Scientist: How does the starting antibody Fv sit on its target, the Fido domain of the protein adenylyltransferase Fic from Nematostella vectensis?

Target: ITIDDIIEIHRRVLGHAHPLEAGRYRSTQVFVSDHVPPAPEDLEKQMNAFNDWLLSKDPEILHPIEFAALSHYKLVYIHPFTDGNGRTARLLMNAILMRAGFPPVIIRFQDRHDYYEYLNQANHGDIRPFIRFVAR

Starting design: VH: QVQLVQSGAEVKKPGSSVKVSCKASGGTFSKYPIHWVRQAPGQGLEWMGEIDRLFDFIDYNQRFKGRVTITADESTSTAYMELSSLRSEDTAVYYCARMNLLRPEKASVIWGQGTLVTVSS VL: DIVMTQTPLSLSVTPGQPASISCRSSQSLVNNHGVNALHWYLQKPGQSPQLLIYEASNRASGVPDRFSGSGSGTDFTLKISRVEAEDVGVYYCMQDLELPDTFGQGTKLEIK

Predicted structure:
Amino acid sequence: ITIDDIIEIHRRVLGHAHPLEAGRYRSTQVFVSDHVPPAPEDLEKQMNAFNDWLLSKDPEILHPIEFAALSHYKLVYIHPFTDGNGRTARLLMNAILMRAGFPPVIIRFQDRHDYYEYLNQANHGDIRPFIRFVAR
Amino acid sequence: QVQLVQSGAEVKKPGSSVKVSCKASGGTFSKYPIHWVRQAPGQGLEWMGEIDRLFDFIDYNQRFKGRVTITADESTSTAYMELSSLRSEDTAVYYCARMNLLRPEKASVIWGQGTLVTVSS
Amino acid sequence: DIVMTQTPLSLSVTPGQPASISCRSSQSLVNNHGVNALHWYLQKPGQSPQLLIYEASNRASGVPDRFSGSGSGTDFTLKISRVEAEDVGVYYCMQDLELPDTFGQGTKLEIK
Repeated sequence: ITIDDIIEIHRRVLGHAHPLEAGRYRSTQVFVSDHVPPAPEDLEKQMNAFNDWLLSKDPEILHPIEFAALSHYKLVYIHPFTDGNGRTARLLMNAILMRAGFPPVIIRFQDRHDYYEYLNQANHGDIRPFIRFVAR
Repeated sequence: QVQLVQSGAEVKKPGSSVKVSCKASGGTFSKYPIHWVRQAPGQGLEWMGEIDRLFDFIDYNQRFKGRVTITADESTSTAYMELSSLRSEDTAVYYCARMNLLRPEKASVIWGQGTLVTVSS
Repeated sequence: DIVMTQTPLSLSVTPGQPASISCRSSQSLVNNHGVNALHWYLQKPGQSPQLLIYEASNRASGVPDRFSGSGSGTDFTLKISRVEAEDVGVYYCMQDLELPDTFGQGTKLEIK
């Protein structure tokens, strides 16, 4: 899994609705609730660091469910695209899970409040509720 | 105070498409889902789909499979619903509604004024 | 899809008298936090719908206390303790436990 894979996932997510933005980093500052993602000029650096992190993971140390959850969280934290960050992050997470032999995680409508809350807790330093949510 | 202002009434021919806009004034557009609901003359309410911008969920009622596209433009605080391959039974008032998914002390629902779409030859 | 069934479909009520509207769902509306995902709307003549009751029993902001909701699981009731002329319109129950959101058929309230 690399940044090129993430960009291709995003291109597939947005290609029909917003073809000029698909696969491209945002050029504007955005806000996600009370979280302020990196400034546009920092996105390439942040995404390259994320790519290095993706390539460096040792499955003996980081369980595939934890790796999938952290990958999802890091992507939405950086929020590199104008739109499609959530769907891209969920597809990335499920690609990691399925490559490791786990079933994909489907976030049901009734689970959305928990999903939002656990990601908010991760923004405040505790990723463990989100990891447990992904583990089921 | 938040208002949802929809685009004006439209008359369309069968087989064409319509795109209804829903502009939020007063500011917290991206925090809450926007739902689309229609009401045929003299009939009840029918849910069409929703977009939740916070973490990018888009959902459609399977009754409209392939005919409905819901989008949003954060920079203009506007959501859009496009219905393609129009039929006479698509004649209805189309509403957008902002619904608060957050827990109870923030429960609020705001509806747009409705947009009449008439499909006739 | 969750089917929502309202009874009666029409009510004619003398001002000052109570009214009661029933809503039944084809499956339980209790979510994984123990909350009923059942809401009541009023659509007054010529207007957009407005929220009356959310999560079965909570009055929305600005809704008079003559409106109350009760019930759990599959059976829910909206009551108006004393009907006033301004209460005329169509009442809908709606569930948002599962997509698609679904509405009852509506109950038209009229004044005798």

Colleague: Nothing here is measured in a lab: the structures are predicted, and each effect is judged from the modelled interface. Numbering is sequential along each chain; binder residues are marked heavy or light, and the rest are the target's. Heavy CDR2 lies against the helical stretches around target Arg87 and Tyr116, with heavy Glu50 and Asp59 pairing with target Arg112. The light chain meets target Phe109, Gln110, Asp111 and Asp114.

Scientist: Take heavy Phe57→Asp, light Asn32→His and light Leu97→Ala. The phenylalanine rests against Arg90, Arg112, Tyr115 and Tyr116, the asparagine hydrogen-bonds to Asp111, and the leucine touches Gln110. Rate the variant: helps, hurts, or neutral?

Colleague: It hurts predicted binding badly, leaving no reliable pose. Lost nonpolar contact is a plausible cause, though the three replacements cannot be separated.

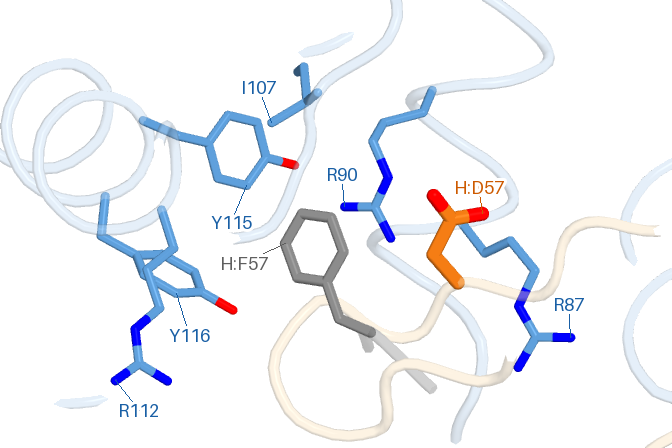
Heavy Phe57→Asp near target Arg90, Arg112 and Tyr115, with the old side chain gray, the new one orange and target residues blue. The close-ups each come from a single predicted structure, whose polar contacts are dashed; the discussion ignores those that don't recur across predictions.

Scientist: Heavy Leu54 touches Tyr116, heavy Ala107 has no stable contact, and light Asp96 meets Phe109. Do heavy Leu54→Lys, heavy Ala107→Lys and light Asp96→Asn hurt binding?

Colleague: Yes, predicted binding falls. Heavy Lys54 turns to Val32 and Ser33, light Asn96 only grazes Phe109, and light Asn32 loses Asp111. The looser light-chain contact may outweigh the additions.

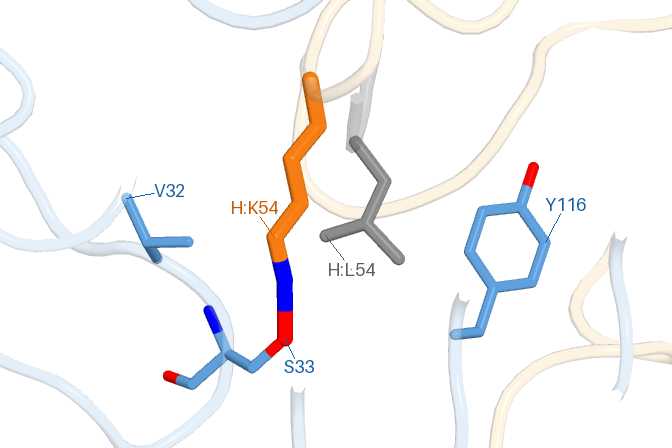
Heavy Leu54→Lys with target Val32, Ser33 and Tyr116.

Scientist: Heavy Asp56 nestles against Gly84 and Gly86 and bonds to Arg87's backbone and side chain, while light Asn32 holds Asp111. Give me a call on heavy Asp56→Gln with light Asn32→Tyr: keep, cut, or indifferent?

Colleague: Cut; modelled binding is far worse, and the placement becomes uncertain. Aspartate suits the backbone amides and arginine at this helix's start, so losing its charge may matter, as may the tyrosine's bulk.

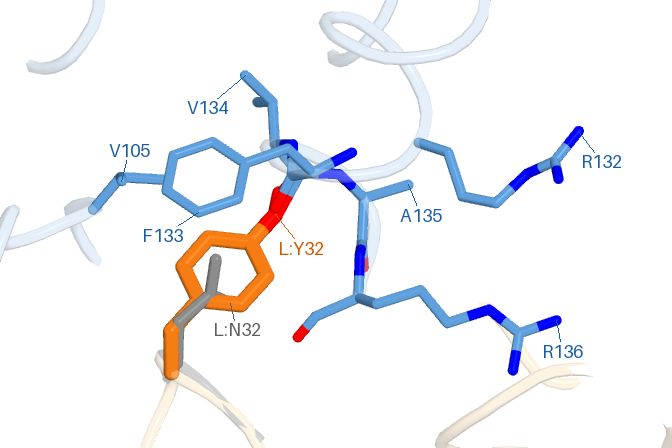
Light Asn32→Tyr, with the old binder overlaid on the new pose, near target Val105, Phe133 and Arg136.

Scientist: Heavy Phe55 lies among Val76, Tyr115, Tyr116 and Leu119. True or false: heavy Phe55→Ala, with light Asn32→Lys at the Asp111 contact, changes binding very little.

Colleague: False; predicted binding deteriorates sharply, with no trustworthy pose. Alanine probably leaves that hydrophobic patch unfilled, although the lysine could contribute.

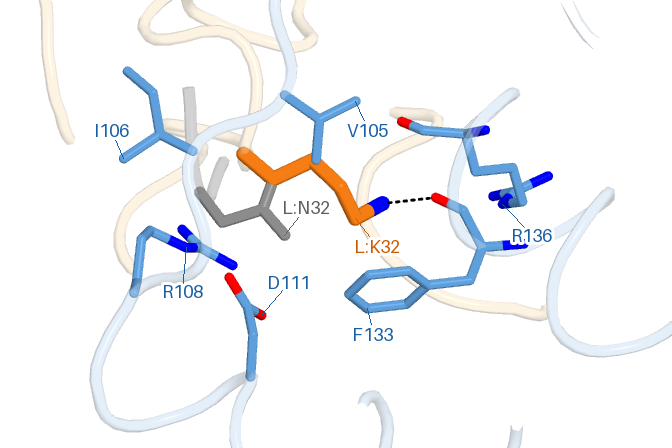
Light Asn32→Lys, with the old binder overlaid on the new pose, near target Arg108, Asp111 and Arg136.

Scientist: Next come heavy Phe57→Gln, light His33→Arg and light Leu99→Val. They replace the ring against Arg90, Arg112, Tyr115 and Tyr116, a hydrogen-bond partner of Asp114, and a contact with Phe109. How do they rate?

Colleague: They hurt greatly in the prediction, and no dependable contacts remain to inspect. A polar side chain at heavy 57 is again a suspect.

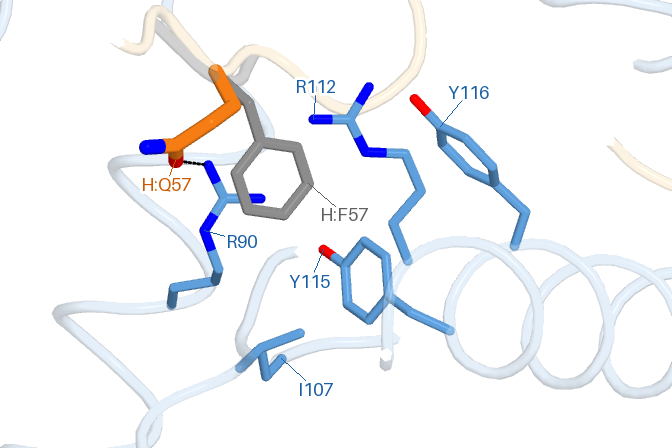
Heavy Phe57→Gln with target Arg90, Arg112 and Tyr115.

Scientist: Heavy Phe55→Leu and Phe57→Met replace both rings on Tyr115 and Tyr116, while heavy Pro104→Ser changes a residue with no lasting contact. Does that hurt?

Colleague: No, it helps predicted binding slightly, and this becomes the running best. Heavy Leu55 keeps both tyrosines, and heavy Met57 lies against Arg112 and Tyr115. The pose shifts, bringing heavy Leu102 onto His113 but losing hydrogen bonds to Tyr116 and Asp111. Flexible hydrophobic side chains may preserve the packing while letting the loop resettle.

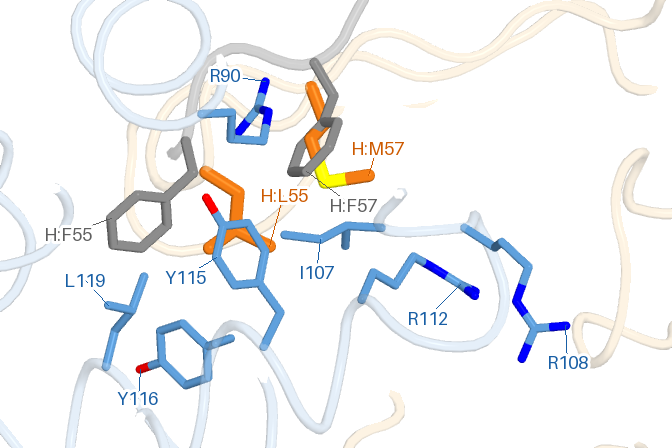
Heavy Phe55→Leu and Phe57→Met with target Arg112, Tyr115 and Tyr116.

Scientist: Now heavy Arg53 forms a salt bridge with Asp83, and heavy Leu54 touches Val32, Ser33 and Tyr116. Keep, cut, or indifferent on heavy Arg53→Leu plus Leu54→Lys?

Colleague: Keep both; computed binding improves. Heavy Leu53 has no regular partner, while heavy Lys54 retains Val32 and Tyr116. Elsewhere, heavy Trp47 reaches Phe109 and light Asp101 pairs with Arg112. Better overall seating may repay the lost salt bridge.

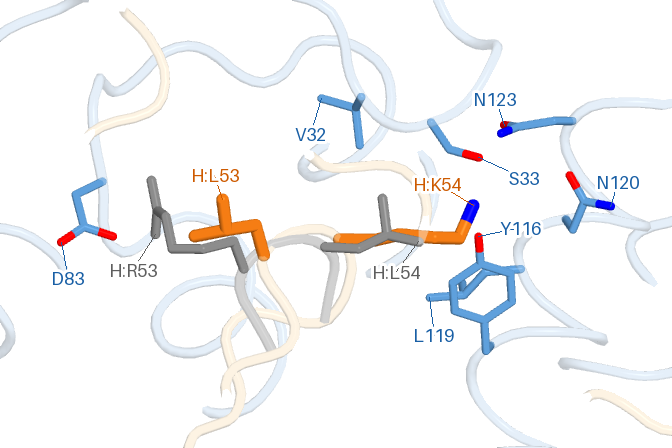
Heavy Arg53→Leu and Leu54→Lys with target Val32, Asp83 and Tyr116.

Scientist: Here heavy Asp59 touches Phe109, heavy Leu101 brushes His113, and heavy Ser104 hydrogen-bonds to Glu117. True or false: compared with the running best, heavy Asp59→Val, Leu101→His and Ser104→Asn change little.

Colleague: False; expected binding drops steeply, and the pose is unreliable. Removing an acid near Arg112 or disturbing the Glu117 bond could be responsible.

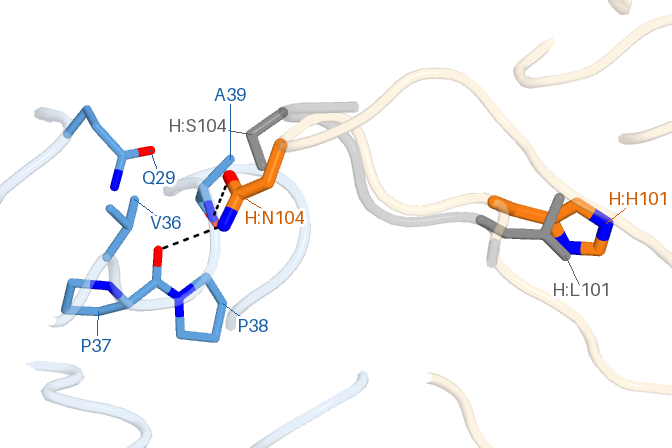
Heavy Ser104→Asn and Leu101→His, with the old binder overlaid on the new pose, near target Gln29, Val36 and Pro38.

Scientist: Heavy Ser30 bonds to Ser33's backbone, heavy Leu55 touches Arg112, Tyr115 and Tyr116, and light His33 bonds to Asp114. Rate heavy Ser30→Tyr, heavy Leu55→Phe and light His33→Asn.

Colleague: They hurt predicted binding. Heavy Tyr30 gains a patch around Phe31, heavy Phe55 reaches Val76 and Leu119, and light Asn33 bonds to Asp114 and Tyr118. However, heavy Lys54 leaves Tyr116 and heavy Met57 leaves Tyr115, so the larger rings may disturb the central packing.

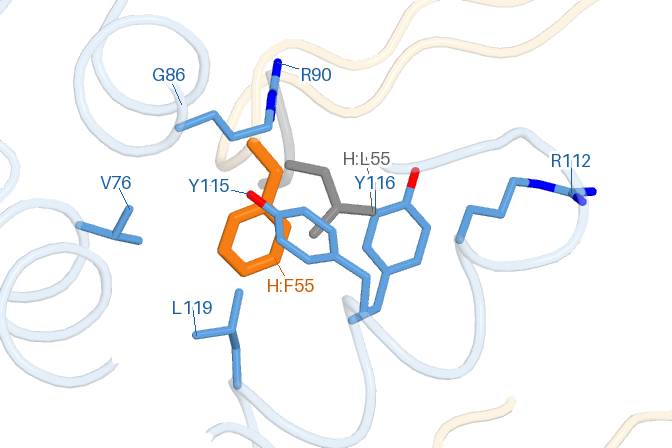
Heavy Leu55→Phe with target Val76, Tyr115, Tyr116 and Leu119.

Scientist: Heavy Lys54 rests on Val32 and Tyr116, and light Asp101 pairs with Arg112. Does heavy Lys54→Leu with light Asp101→Leu hurt?

Colleague: No, it helps in the model, and both join the running best. Heavy Leu54 touches Tyr116, light Leu101 covers Phe109, and heavy Asp59 takes up the bridge to Arg112. The likely benefit is a nonpolar partner for Phe109 while the arginine stays paired.

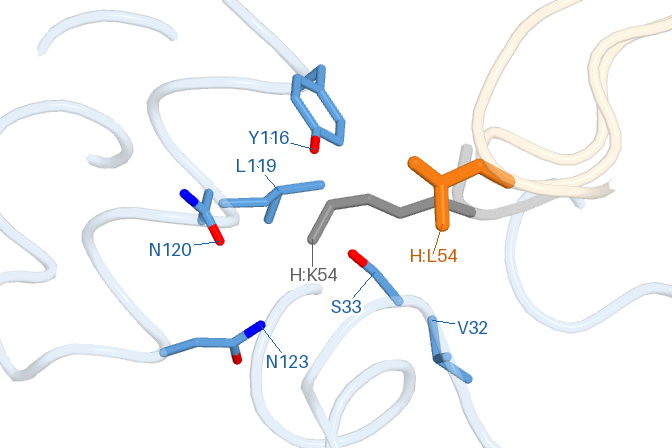
Heavy Lys54→Leu with target Val32, Ser33 and Tyr116.

Scientist: Heavy Leu101 now lacks a consistent contact, and light Asn32 bonds to Asp111. What is your call on heavy Leu101→Phe with light Asn32→Lys?

Colleague: Indifferent; predicted binding is about flat, so neither is retained. The ring just skims His113. The lysine bridges to Asp111 and Asp114 but approaches Arg136, whose repulsion may cancel the gain. Its tolerance here points toward heavy Phe55→Ala as the earlier problem, though the background differs.

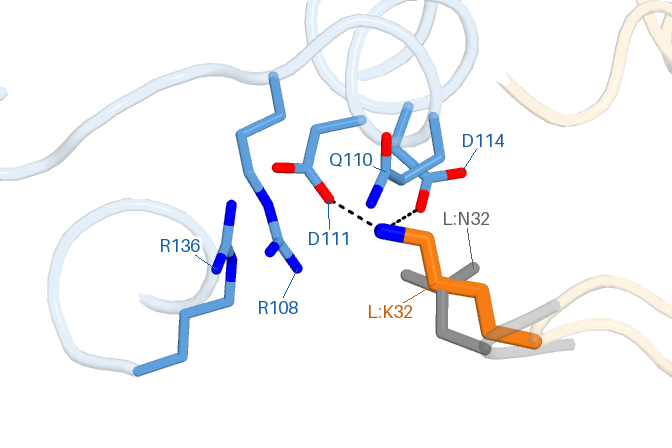
Light Asn32→Lys with target Asp111, Asp114 and Arg136.

Scientist: Heavy Lys31 grazes Ser33 and Tyr116, and heavy Leu102 leans on His113 and Tyr116. True or false: heavy Lys31→Met with Leu102→Tyr makes little difference.

Colleague: False; modelled binding deteriorates severely. Tyrosine might crowd the helix, but without a credible pose the contacts cannot explain it.

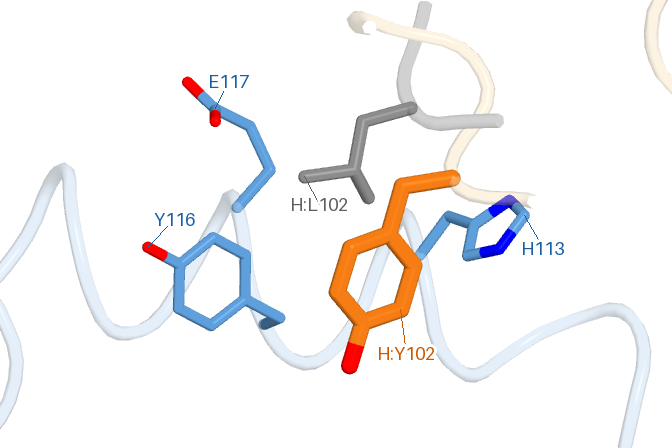
Heavy Leu102→Tyr with target His113, Tyr116 and Glu117.

Scientist: Heavy Arg103 hydrogen-bonds to His113 and pairs with Asp114, while light Leu99 touches Phe109. Does heavy Arg103→His with light Leu99→Ile rate as helpful, harmful or neutral?

Colleague: Neutral by prediction, so the running best stands. Isoleucine keeps Phe109, whereas the new histidine hardly reaches His113. The arginine's bonds may add little net, perhaps because water competes for them.

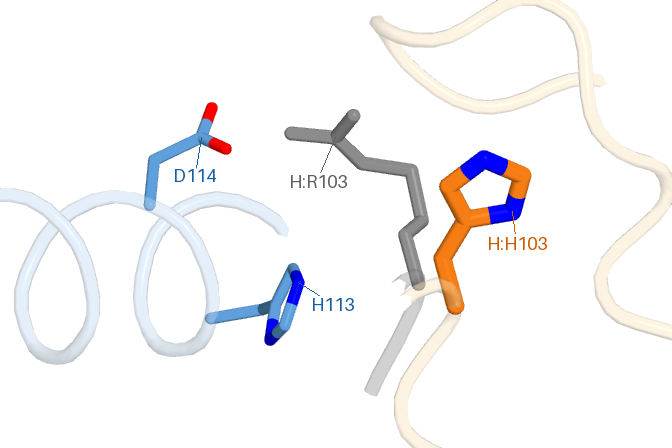
Heavy Arg103→His with target His113 and Asp114.

Scientist: Take heavy Leu102→Ser, at the contact with His113 and Tyr116, and light Asn32→Ser, at the bond to Asp111. Do they hurt?

Colleague: No, predicted binding is essentially unchanged, and neither carries forward. Heavy Ser102 hydrogen-bonds to His113, and light Ser32 to Gln110 and Asp111. These polar contacts may offset the lost packing.

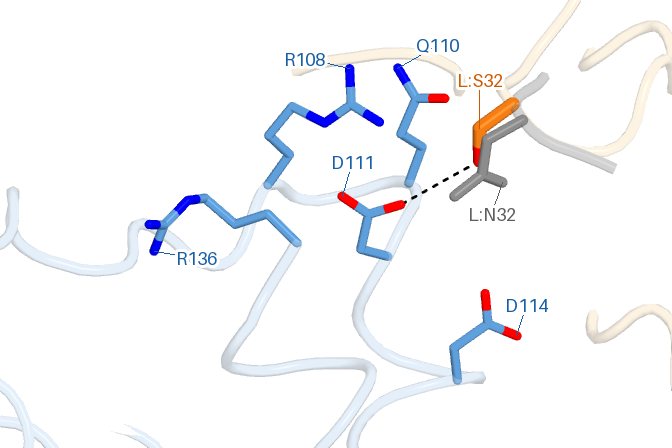
Light Asn32→Ser with target Gln110 and Asp111.

Scientist: Heavy Asp56 bonds to Gly86 and Arg87, and heavy Met57 lies among Arg90, Ile107, Arg112 and Tyr115. Keep, cut, or indifferent on heavy Asp56→Ser with Met57→Glu?

Colleague: Cut; predicted binding is much worse, with no settled placement. Moving the acid along by one residue probably sacrifices both the Arg87 pairing and the hydrophobic fit.

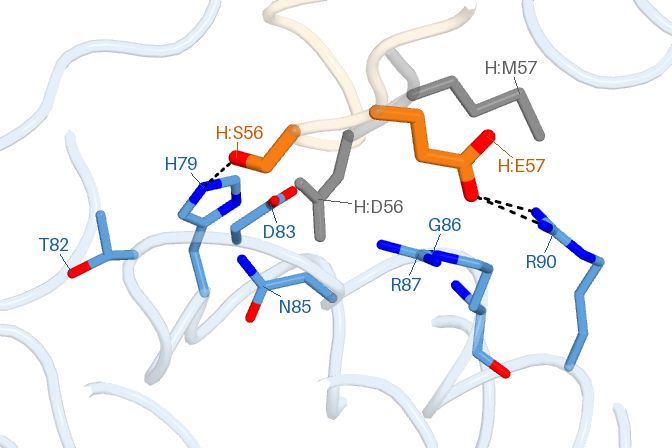
Heavy Asp56→Ser and Met57→Glu, with the old binder overlaid on the new pose, near target Asp83, Arg87 and Arg90.

Scientist: Which design comes out best overall?

Colleague: The one carrying heavy Arg53→Leu, Phe55→Leu, Phe57→Met and Pro104→Ser, plus light Asp101→Leu. Its predicted binding is far better than the start's, with moderate confidence in the interface.

Final design: VH: QVQLVQSGAEVKKPGSSVKVSCKASGGTFSKYPIHWVRQAPGQGLEWMGEIDLLLDMIDYNQRFKGRVTITADESTSTAYMELSSLRSEDTAVYYCARMNLLRSEKASVIWGQGTLVTVSS VL: DIVMTQTPLSLSVTPGQPASISCRSSQSLVNNHGVNALHWYLQKPGQSPQLLIYEASNRASGVPDRFSGSGSGTDFTLKISRVEAEDVGVYYCMQDLELPLTFGQGTKLEIK

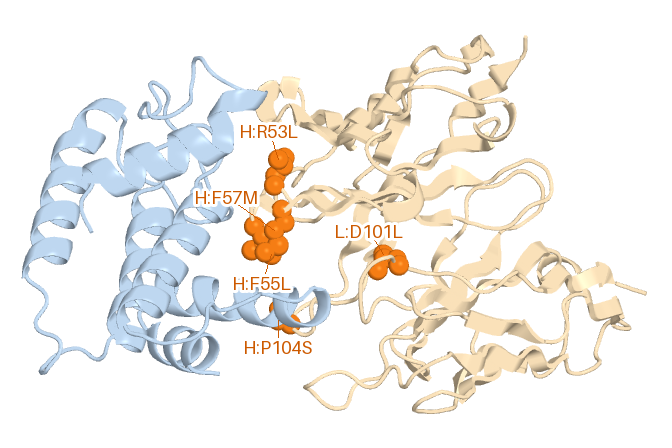
The final complex, with the target pale blue, the binder pale orange and side chains that differ from the start as orange spheres.

Scientist: So what does this target want from a binder?

Colleague: Replacements always come in groups here, so individual preferences are inferred. The predictions favor aspartate at heavy 56 against Gly86 and Arg87, flanked by hydrophobic leucine at heavy 55 and methionine at heavy 57 on the surface around Tyr115. They also favor acids at heavy 50 and 59 for Arg112, and aliphatic side chains at light 99 and 101 for Phe109. Heavy 102 and 103 and light 32 tolerate some polar alternatives, without clear gain.

They disfavor variants that shrink heavy 55 to alanine, remove the acid at heavy 56 or 59, make heavy 57 polar, or put a ring at heavy 102 or light 32. Extra contacts at the edge are not expected to repay a disturbed center.